Side-chain edits in a minibinder against a Nitrospirota response regulatory domain

The surface that the binder covers is a patch of helices and loops on a response regulatory domain-containing protein from a Nitrospirota bacterium. It mixes nonpolar side chains with charged ones, most of them acidic. The binder, 71 residues long, meets it with its first two helices. All structures and binding outcomes described here come from computer prediction, and none is a measurement.

Target sequence: MSGERILIVEDEAIQGMAAKDVLAKDGYDVMPVPFTGEEAIELIEQSPPDLAIIDITLGDEIDGIQVARHLLKKHKVPIIYLTAHTDDETIDEAKKTEPFGFIYKPCEDRDLLKMVDEALKDTDT

Starting binder sequence: SADAELYLRGLRRAIARGDARRIEVVLDYIDVHLRKHPSRRRGRELLEIARAAGDPRIYRRAVRIVRRAMQ

Predicted starting complex, target first:
Amino acid sequence: MSGERILIVEDEAIQGMAAKDVLAKDGYDVMPVPFTGEEAIELIEQSPPDLAIIDITLGDEIDGIQVARHLLKKHKVPIIYLTAHTDDETIDEAKKTEPFGFIYKPCEDRDLLKMVDEALKDTDT
Amino acid sequence: SADAELYLRGLRRAIARGDARRIEVVLDYIDVHLRKHPSRRRGRELLEIARAAGDPRIYRRAVRIVRRAMQ
Repeated sequence: MSGERILIVEDEAIQGMAAKDVLAKDGYDVMPVPFTGEEAIELIEQSPPDLAIIDITLGDEIDGIQVARHLLKKHKVPIIYLTAHTDDETIDEAKKTEPFGFIYKPCEDRDLLKMVDEALKDTDT
Repeated sequence: SADAELYLRGLRRAIARGDARRIEVVLDYIDVHLRKHPSRRRGRELLEIARAAGDPRIYRRAVRIVRRAMQ
């Protein structure tokens, strides 16, 4: 099954691979899951995704918002942020990238799948 | 697979930089990946990288990862 290319950026291995499994099972073409912002940027430069799911905090020098900004410099790609944080300042910075939406962790598989489907439909015109 | 390639390259880079946190994160990804997708070839690559690092803690963890994946 050939589906839209999805980038997942997450530094927690169990969470990142679980999200990949859920999306791949539903027919999406999920890219290798980078574990740092640096590796995410390298993958984007090689081949951009159709949609990116980005944990806002990656525990590294390059955070998720910076990954989103890098992607958006050259590509019109919907961004979905994952977050456990309720920090208003971080959310406000993320909103400046005009993401499609936020998913607050923990999230159910069906909520992830629904938002991905909606985000991809919103960019079809 | 492209995931295994990303993680093994990432491990080499993290070891070269001496980045202990990054080493832990990428070993977690390798562990999860190899349990789901066992590969003798990738297990050998992991052990080669870990041995070349010269750090027994990294090597012991790599051995545990390979054993779990090959059960």

Every edit is to the binder. Each mutant is made from the running best, initially the starting design, and compared with it.

Val32Lys, in helix 2, makes predicted binding much weaker. Val32 rests against the target's Met17, whereas the mutant has no reliable bound position from which to read contacts. A charged amine is probably a poor partner for the nonpolar methionine side chain. Valine stays.

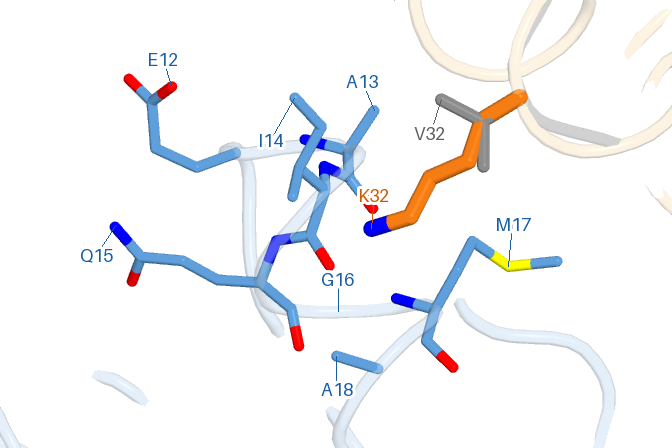
Val32Lys laid onto the earlier design's pose near target Ala13, Ile14 and Met17, with the old side chain gray, the new one orange and the target's residues blue. In every panel, a dashed line is a polar contact in that particular model; the text counts only contacts that most of the models share.

Tyr29Lys, also in helix 2, is expected to reduce affinity sharply. The tyrosine lies against target Glu12, Ala13, Met17, Val33 and Phe35 and hydrogen bonds to the backbone of Glu10. With lysine, the binder's placement becomes uncertain. Although acidic residues are close by, a thin, charged chain seems unable to replace a ring on this largely nonpolar spot, and the edit is dropped.

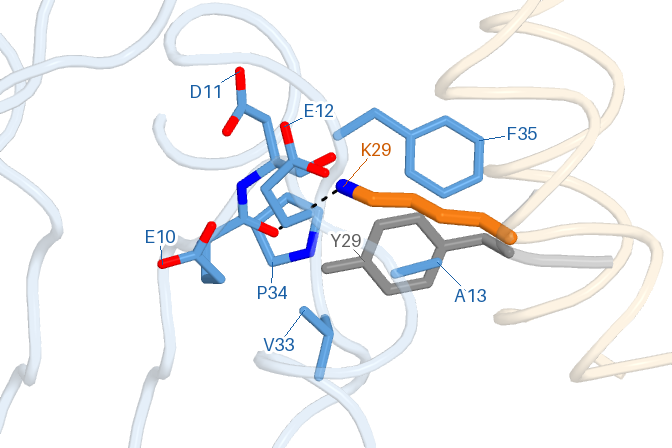
Tyr29Lys with target Glu10, Asp11, Glu12, Ala13, Val33 and Phe35.

With Tyr29Met, the modelled interaction gets far weaker. Again no dependable complex emerges. Methionine is nonpolar and uncharged, so lysine's charge is unlikely to be the whole explanation for the previous result. Both replacements lack the flat ring and its hydroxyl, and these mutants cannot tell which matters more. Tyrosine is retained.

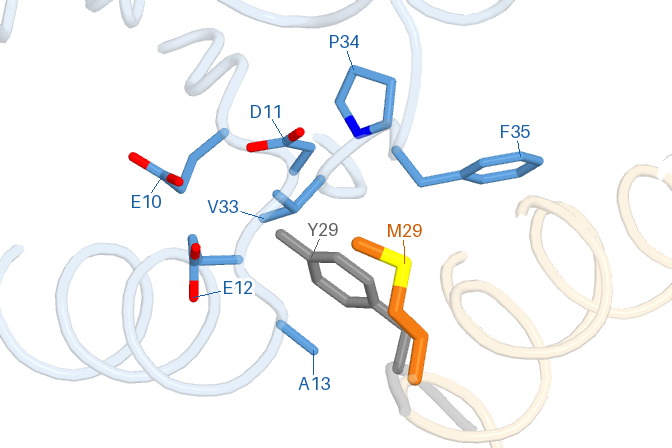
Tyr29Met with target Glu10, Ala13, Val33, Pro34 and Phe35.

Val25Met, in helix 2, leaves predicted binding about the same. Methionine touches the target's Phe35 just as valine does, and binder Val32 picks up a contact with Ala13. The position appears to have room for a longer side chain without gaining from length alone. The edit is not carried forward.

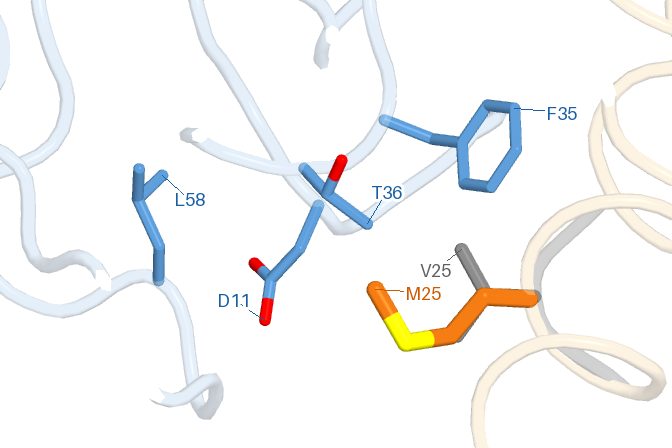
Val25Met with target Asp11, Phe35, Thr36 and Leu58.

For Leu6Ser, in helix 1, the predicted effect is strongly negative. Leucine covers target Pro32 and Pro34 and touches Glu39, while the serine mutant cannot be placed with confidence. Proline rings offer a nonpolar surface that a small, polar side chain would probably leave uncovered. Leucine stays.

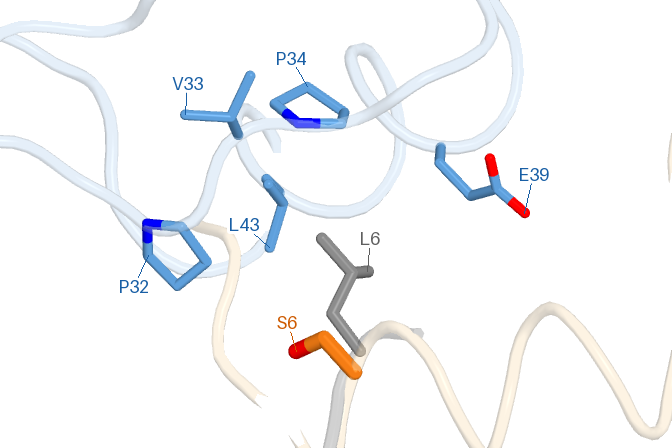
Leu6Ser laid onto the earlier design's pose near target Pro32, Pro34 and Glu39.

Leu6Val is expected to reduce affinity, though less severely than serine. Its binding arrangement is also uncertain. Valine keeps the nonpolar character but is shorter and branches close to the backbone, which suggests that reaching the target's prolines takes size as well as hydrophobicity. The starting design remains the running best.

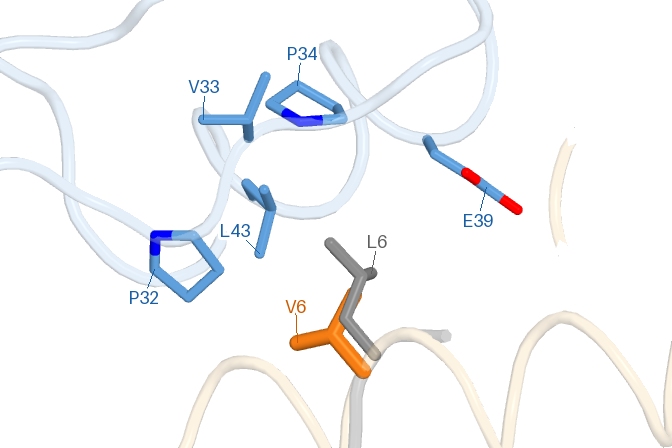
Leu6Val with target Pro32, Val33, Pro34, Glu39 and Leu43.

Arg13Lys/Val25Lys, with an edit in each helix, gives stronger predicted binding. Lys13 keeps the salt bridges that arginine makes to target Glu39 and Glu42. Lys25 preserves valine's contact with Phe35 and adds a salt bridge to Asp11 and a hydrogen bond to the backbone of Leu58. Elsewhere on the binder, Arg21 gives up Asp11 and its packing on Gly59, Asp3 gains a hydrogen bond to the Val33 backbone, and Val32 reaches Ala13. Lysine plausibly suits position 25 because its carbon chain can lie on the phenylalanine while its amine reaches an acidic loop, which methionine cannot exploit. Neither edit is tested alone, however, so the gain belongs to the pair. This mutant becomes the running best.

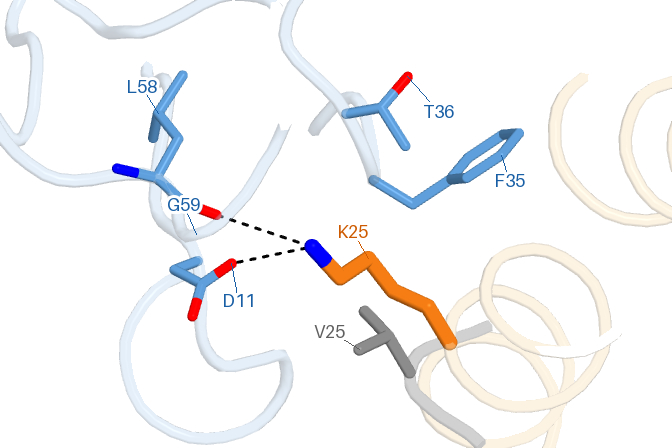
Val25Lys with target Asp11, Phe35, Thr36, Leu58 and Gly59.

The modelled interaction gets weaker with Asp3Gly, near the start of helix 1. Aspartate forms a salt bridge with target Lys20, touches Pro32 and hydrogen bonds to the Val33 backbone, whereas glycine only grazes Pro32. Other contacts shift both ways: binder Arg22 gains a salt bridge to Asp60, for example, while Lys25 loses Phe35 and Leu58. Losing the charge pair is a likely cause, and glycine may also loosen the helix. Aspartate is kept.

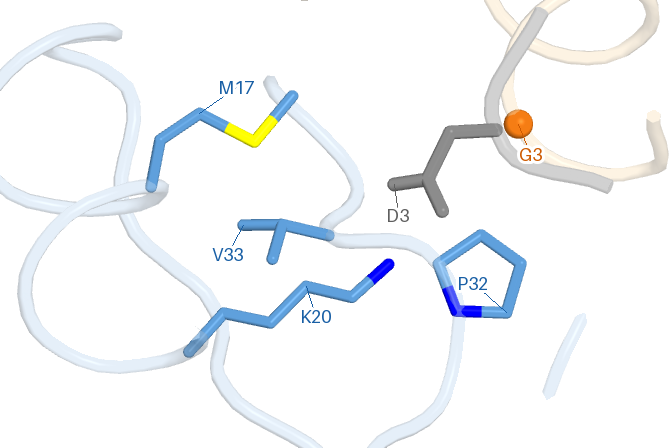
Asp3Gly with target Met17, Lys20, Pro32 and Val33.

Val26Glu/Tyr29Asn, both in helix 2, has a large negative predicted effect. In the running best, both residues press on target Phe35, and the tyrosine also contacts Ala13 and the Glu10 backbone. The mutant yields no trustworthy pose. Polar groups on both sides of this contact probably suit the phenylalanine badly, and the glutamate brings negative charge to an acidic surface. Since other replacements of the tyrosine are damaging alone, the cost of Val26Glu is unknown. Neither edit is kept.

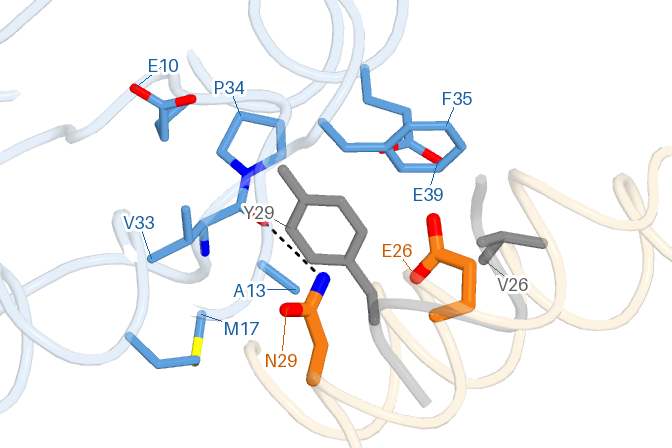
Val26Glu/Tyr29Asn with target Glu10, Ala13, Met17, Phe35 and Glu39.

Predicted binding is weaker for Arg17Gln/Arg22Ser. Arg17 in helix 1 and Arg22 in helix 2 each form a salt bridge with target Glu38, and Arg22 also lies against Phe35 and Thr36. Gln17 makes no lasting contact, Ser22 only brushes Phe35 and Thr36, and binder Tyr7 loses Met17. The pair removes both charge pairing and packing, and either loss could explain the result. Both arginines stay.

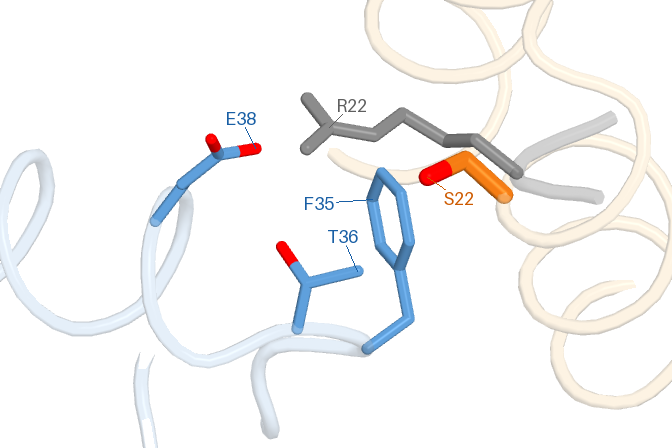
Arg22Ser with target Phe35, Thr36 and Glu38.

Tyr7Leu, in helix 1, is expected to reduce affinity greatly. Tyr7 sits against target Met17 and Phe35 and hydrogen bonds to the backbone of Val33. With leucine, the prediction does not settle on a bound arrangement. Leucine has neither the ring nor the hydroxyl, so the loss could reflect poorer packing, the missing hydrogen bond or both. The edit is discarded.

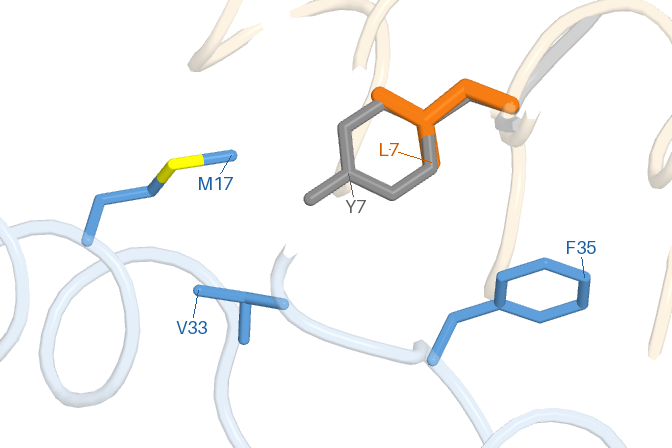
Tyr7Leu laid onto the earlier design's pose near target Met17, Val33 and Phe35.

With Leu6Tyr, the modelled interaction gets stronger. In the running best, leucine touches only target Pro32, while tyrosine extends across Pro32, Pro34, Phe35 and Leu43. The gain comes even though binder Tyr7 loses Met17 and the hydrogen bonds from Asp3 to Val33 and from Lys25 to Leu58 disappear. Aromatic rings stack well on prolines, and the order of serine, valine, leucine and tyrosine suggests that this position rewards broad nonpolar coverage. The mutant is the new running best.

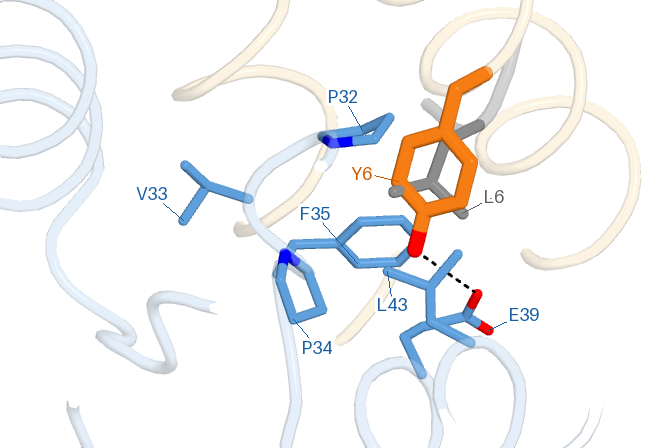
Leu6Tyr with target Pro32, Pro34, Phe35 and Leu43.

The predicted effect of Asp3Thr is negative. The salt bridge to target Lys20 gives way to a marginal contact with that residue. Threonine and glycine are very different, yet both lack the charge and both lower predicted affinity, which points to the carboxylate as the useful feature. Asp3 stays.

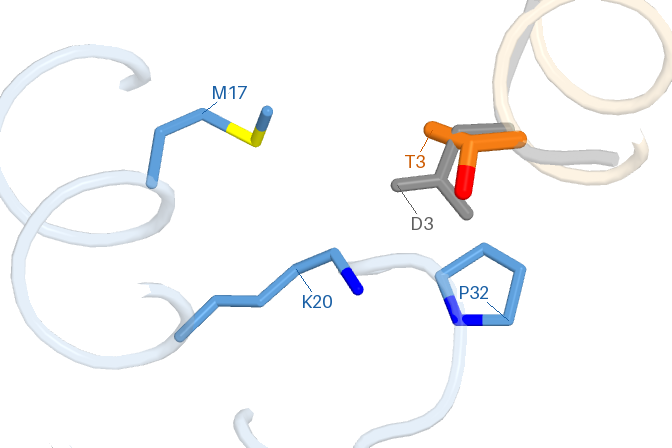
Asp3Thr with target Met17, Lys20 and Pro32.

Gly10Asp, in helix 1, makes predicted binding far weaker. Glycine makes only slight contact with target Phe35, and aspartate places a negative charge close to Glu39. Binder Tyr6 loses Pro34 and Phe35, and Tyr7 also loses Phe35. New contacts from Arg22 to Glu39 and from Lys25 to Glu12 do not compensate. Charge repulsion, perhaps with crowding, appears to disturb the packing of helix 1. Glycine is retained.

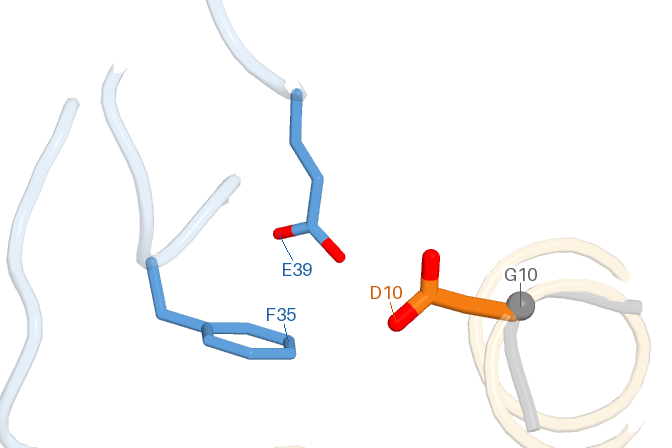
Gly10Asp with target Phe35 and Glu39.

Arg22Ile is expected to leave affinity essentially unchanged. Isoleucine gives up arginine's salt bridge to target Glu38 but keeps Phe35 and adds Thr36, while binder Tyr7 regains Met17 and Tyr29 reaches Pro34. This salt bridge therefore seems dispensable when packing is maintained. The earlier Arg17Gln/Arg22Ser result may owe more to serine's small size or to the loss of Arg17. The running best keeps Arg22.

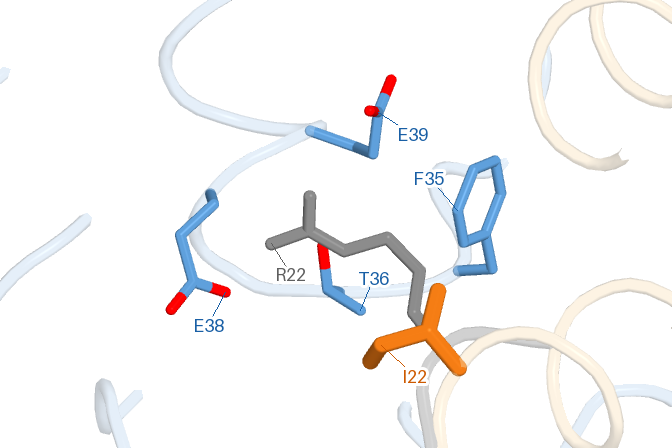
Arg22Ile with target Phe35, Thr36, Glu38 and Glu39.

Tyr29Phe is expected to enhance affinity. Removing the hydroxyl ends the hydrogen bond to the target's Glu10 backbone, but the ring keeps Ala13, Met17, Val33 and Phe35 and adds Asp11 and Pro34. Binder Tyr7 also recovers Met17. Together with the lysine, methionine and asparagine mutants, this suggests that the ring is what the site needs, and that it may seat better without the hydroxyl. This mutant becomes the running best.

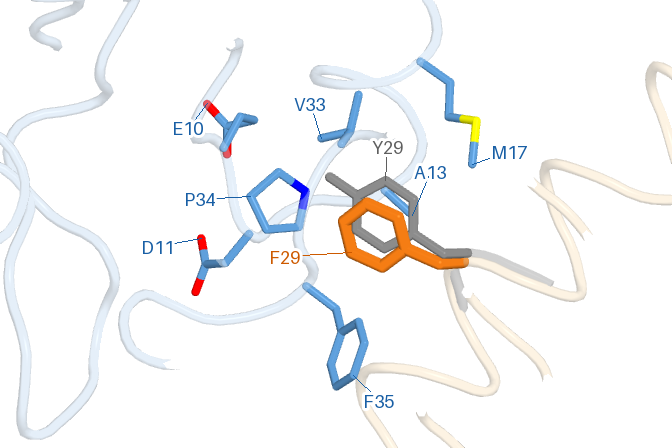
Tyr29Phe with target Glu10, Asp11, Ala13, Met17, Val33, Pro34 and Phe35.

Asp28Val, in helix 2, has a neutral predicted effect. Both side chains make only glancing contact with target Ala13, consistent with a position at the edge of the interface. Binder Lys25 trades its packing on Asp11 and Phe35 and its hydrogen bond to Asp11 for a hydrogen bond to the Gly59 backbone, and Lys36 picks up Met17. The edit is not adopted.

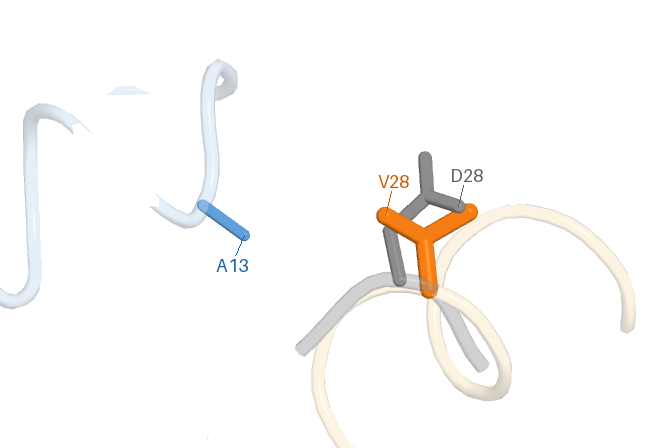
Asp28Val with target Ala13.

The best design overall is Leu6Tyr/Arg13Lys/Val25Lys/Tyr29Phe. Its interface is modelled with confidence, and its predicted binding is much stronger than that of the starting design.

Final binder sequence: SADAEYYLRGLRKAIARGDARRIEKVLDFIDVHLRKHPSRRRGRELLEIARAAGDPRIYRRAVRIVRRAMQ

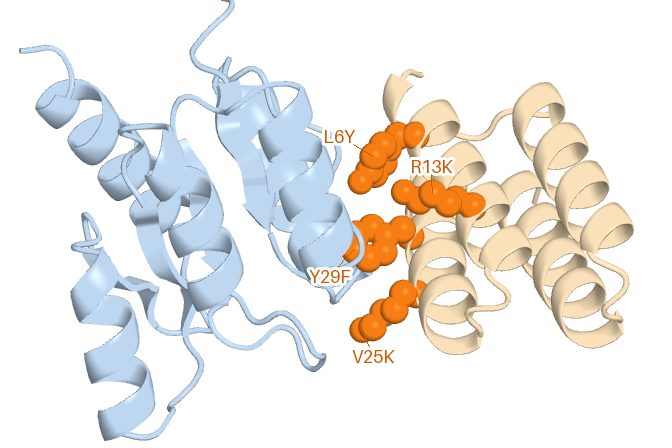
The whole final complex, with the target pale blue, the binder pale orange and the side chains that differ from the start as orange spheres.

Against this target, the predictions favor aromatic cover of the nonpolar patch formed by Met17 and the Pro32 to Phe35 loop. On the binder, that means tyrosine at position 6 over the prolines, tyrosine at 7 with its hydrogen bond to the target's Val33 backbone, and phenylalanine at 29. Valines at 26 and 32 complete the cover, and position 22 accepts either arginine or isoleucine against target Phe35.

Around the patch, the predictions favor complementary charges. Binder Asp3 pairs with target Lys20, and binder Arg17 with Glu38, although that arginine is never changed alone. Lysines at 13 and 25, supported only as a pair, face target Glu42 and Asp11. The changes to avoid are smaller side chains at binder position 6, loss of the ring at 7 or 29, lysine at 32, loss of the acid at 3, and an acid in place of Gly10 beside the target's Glu39.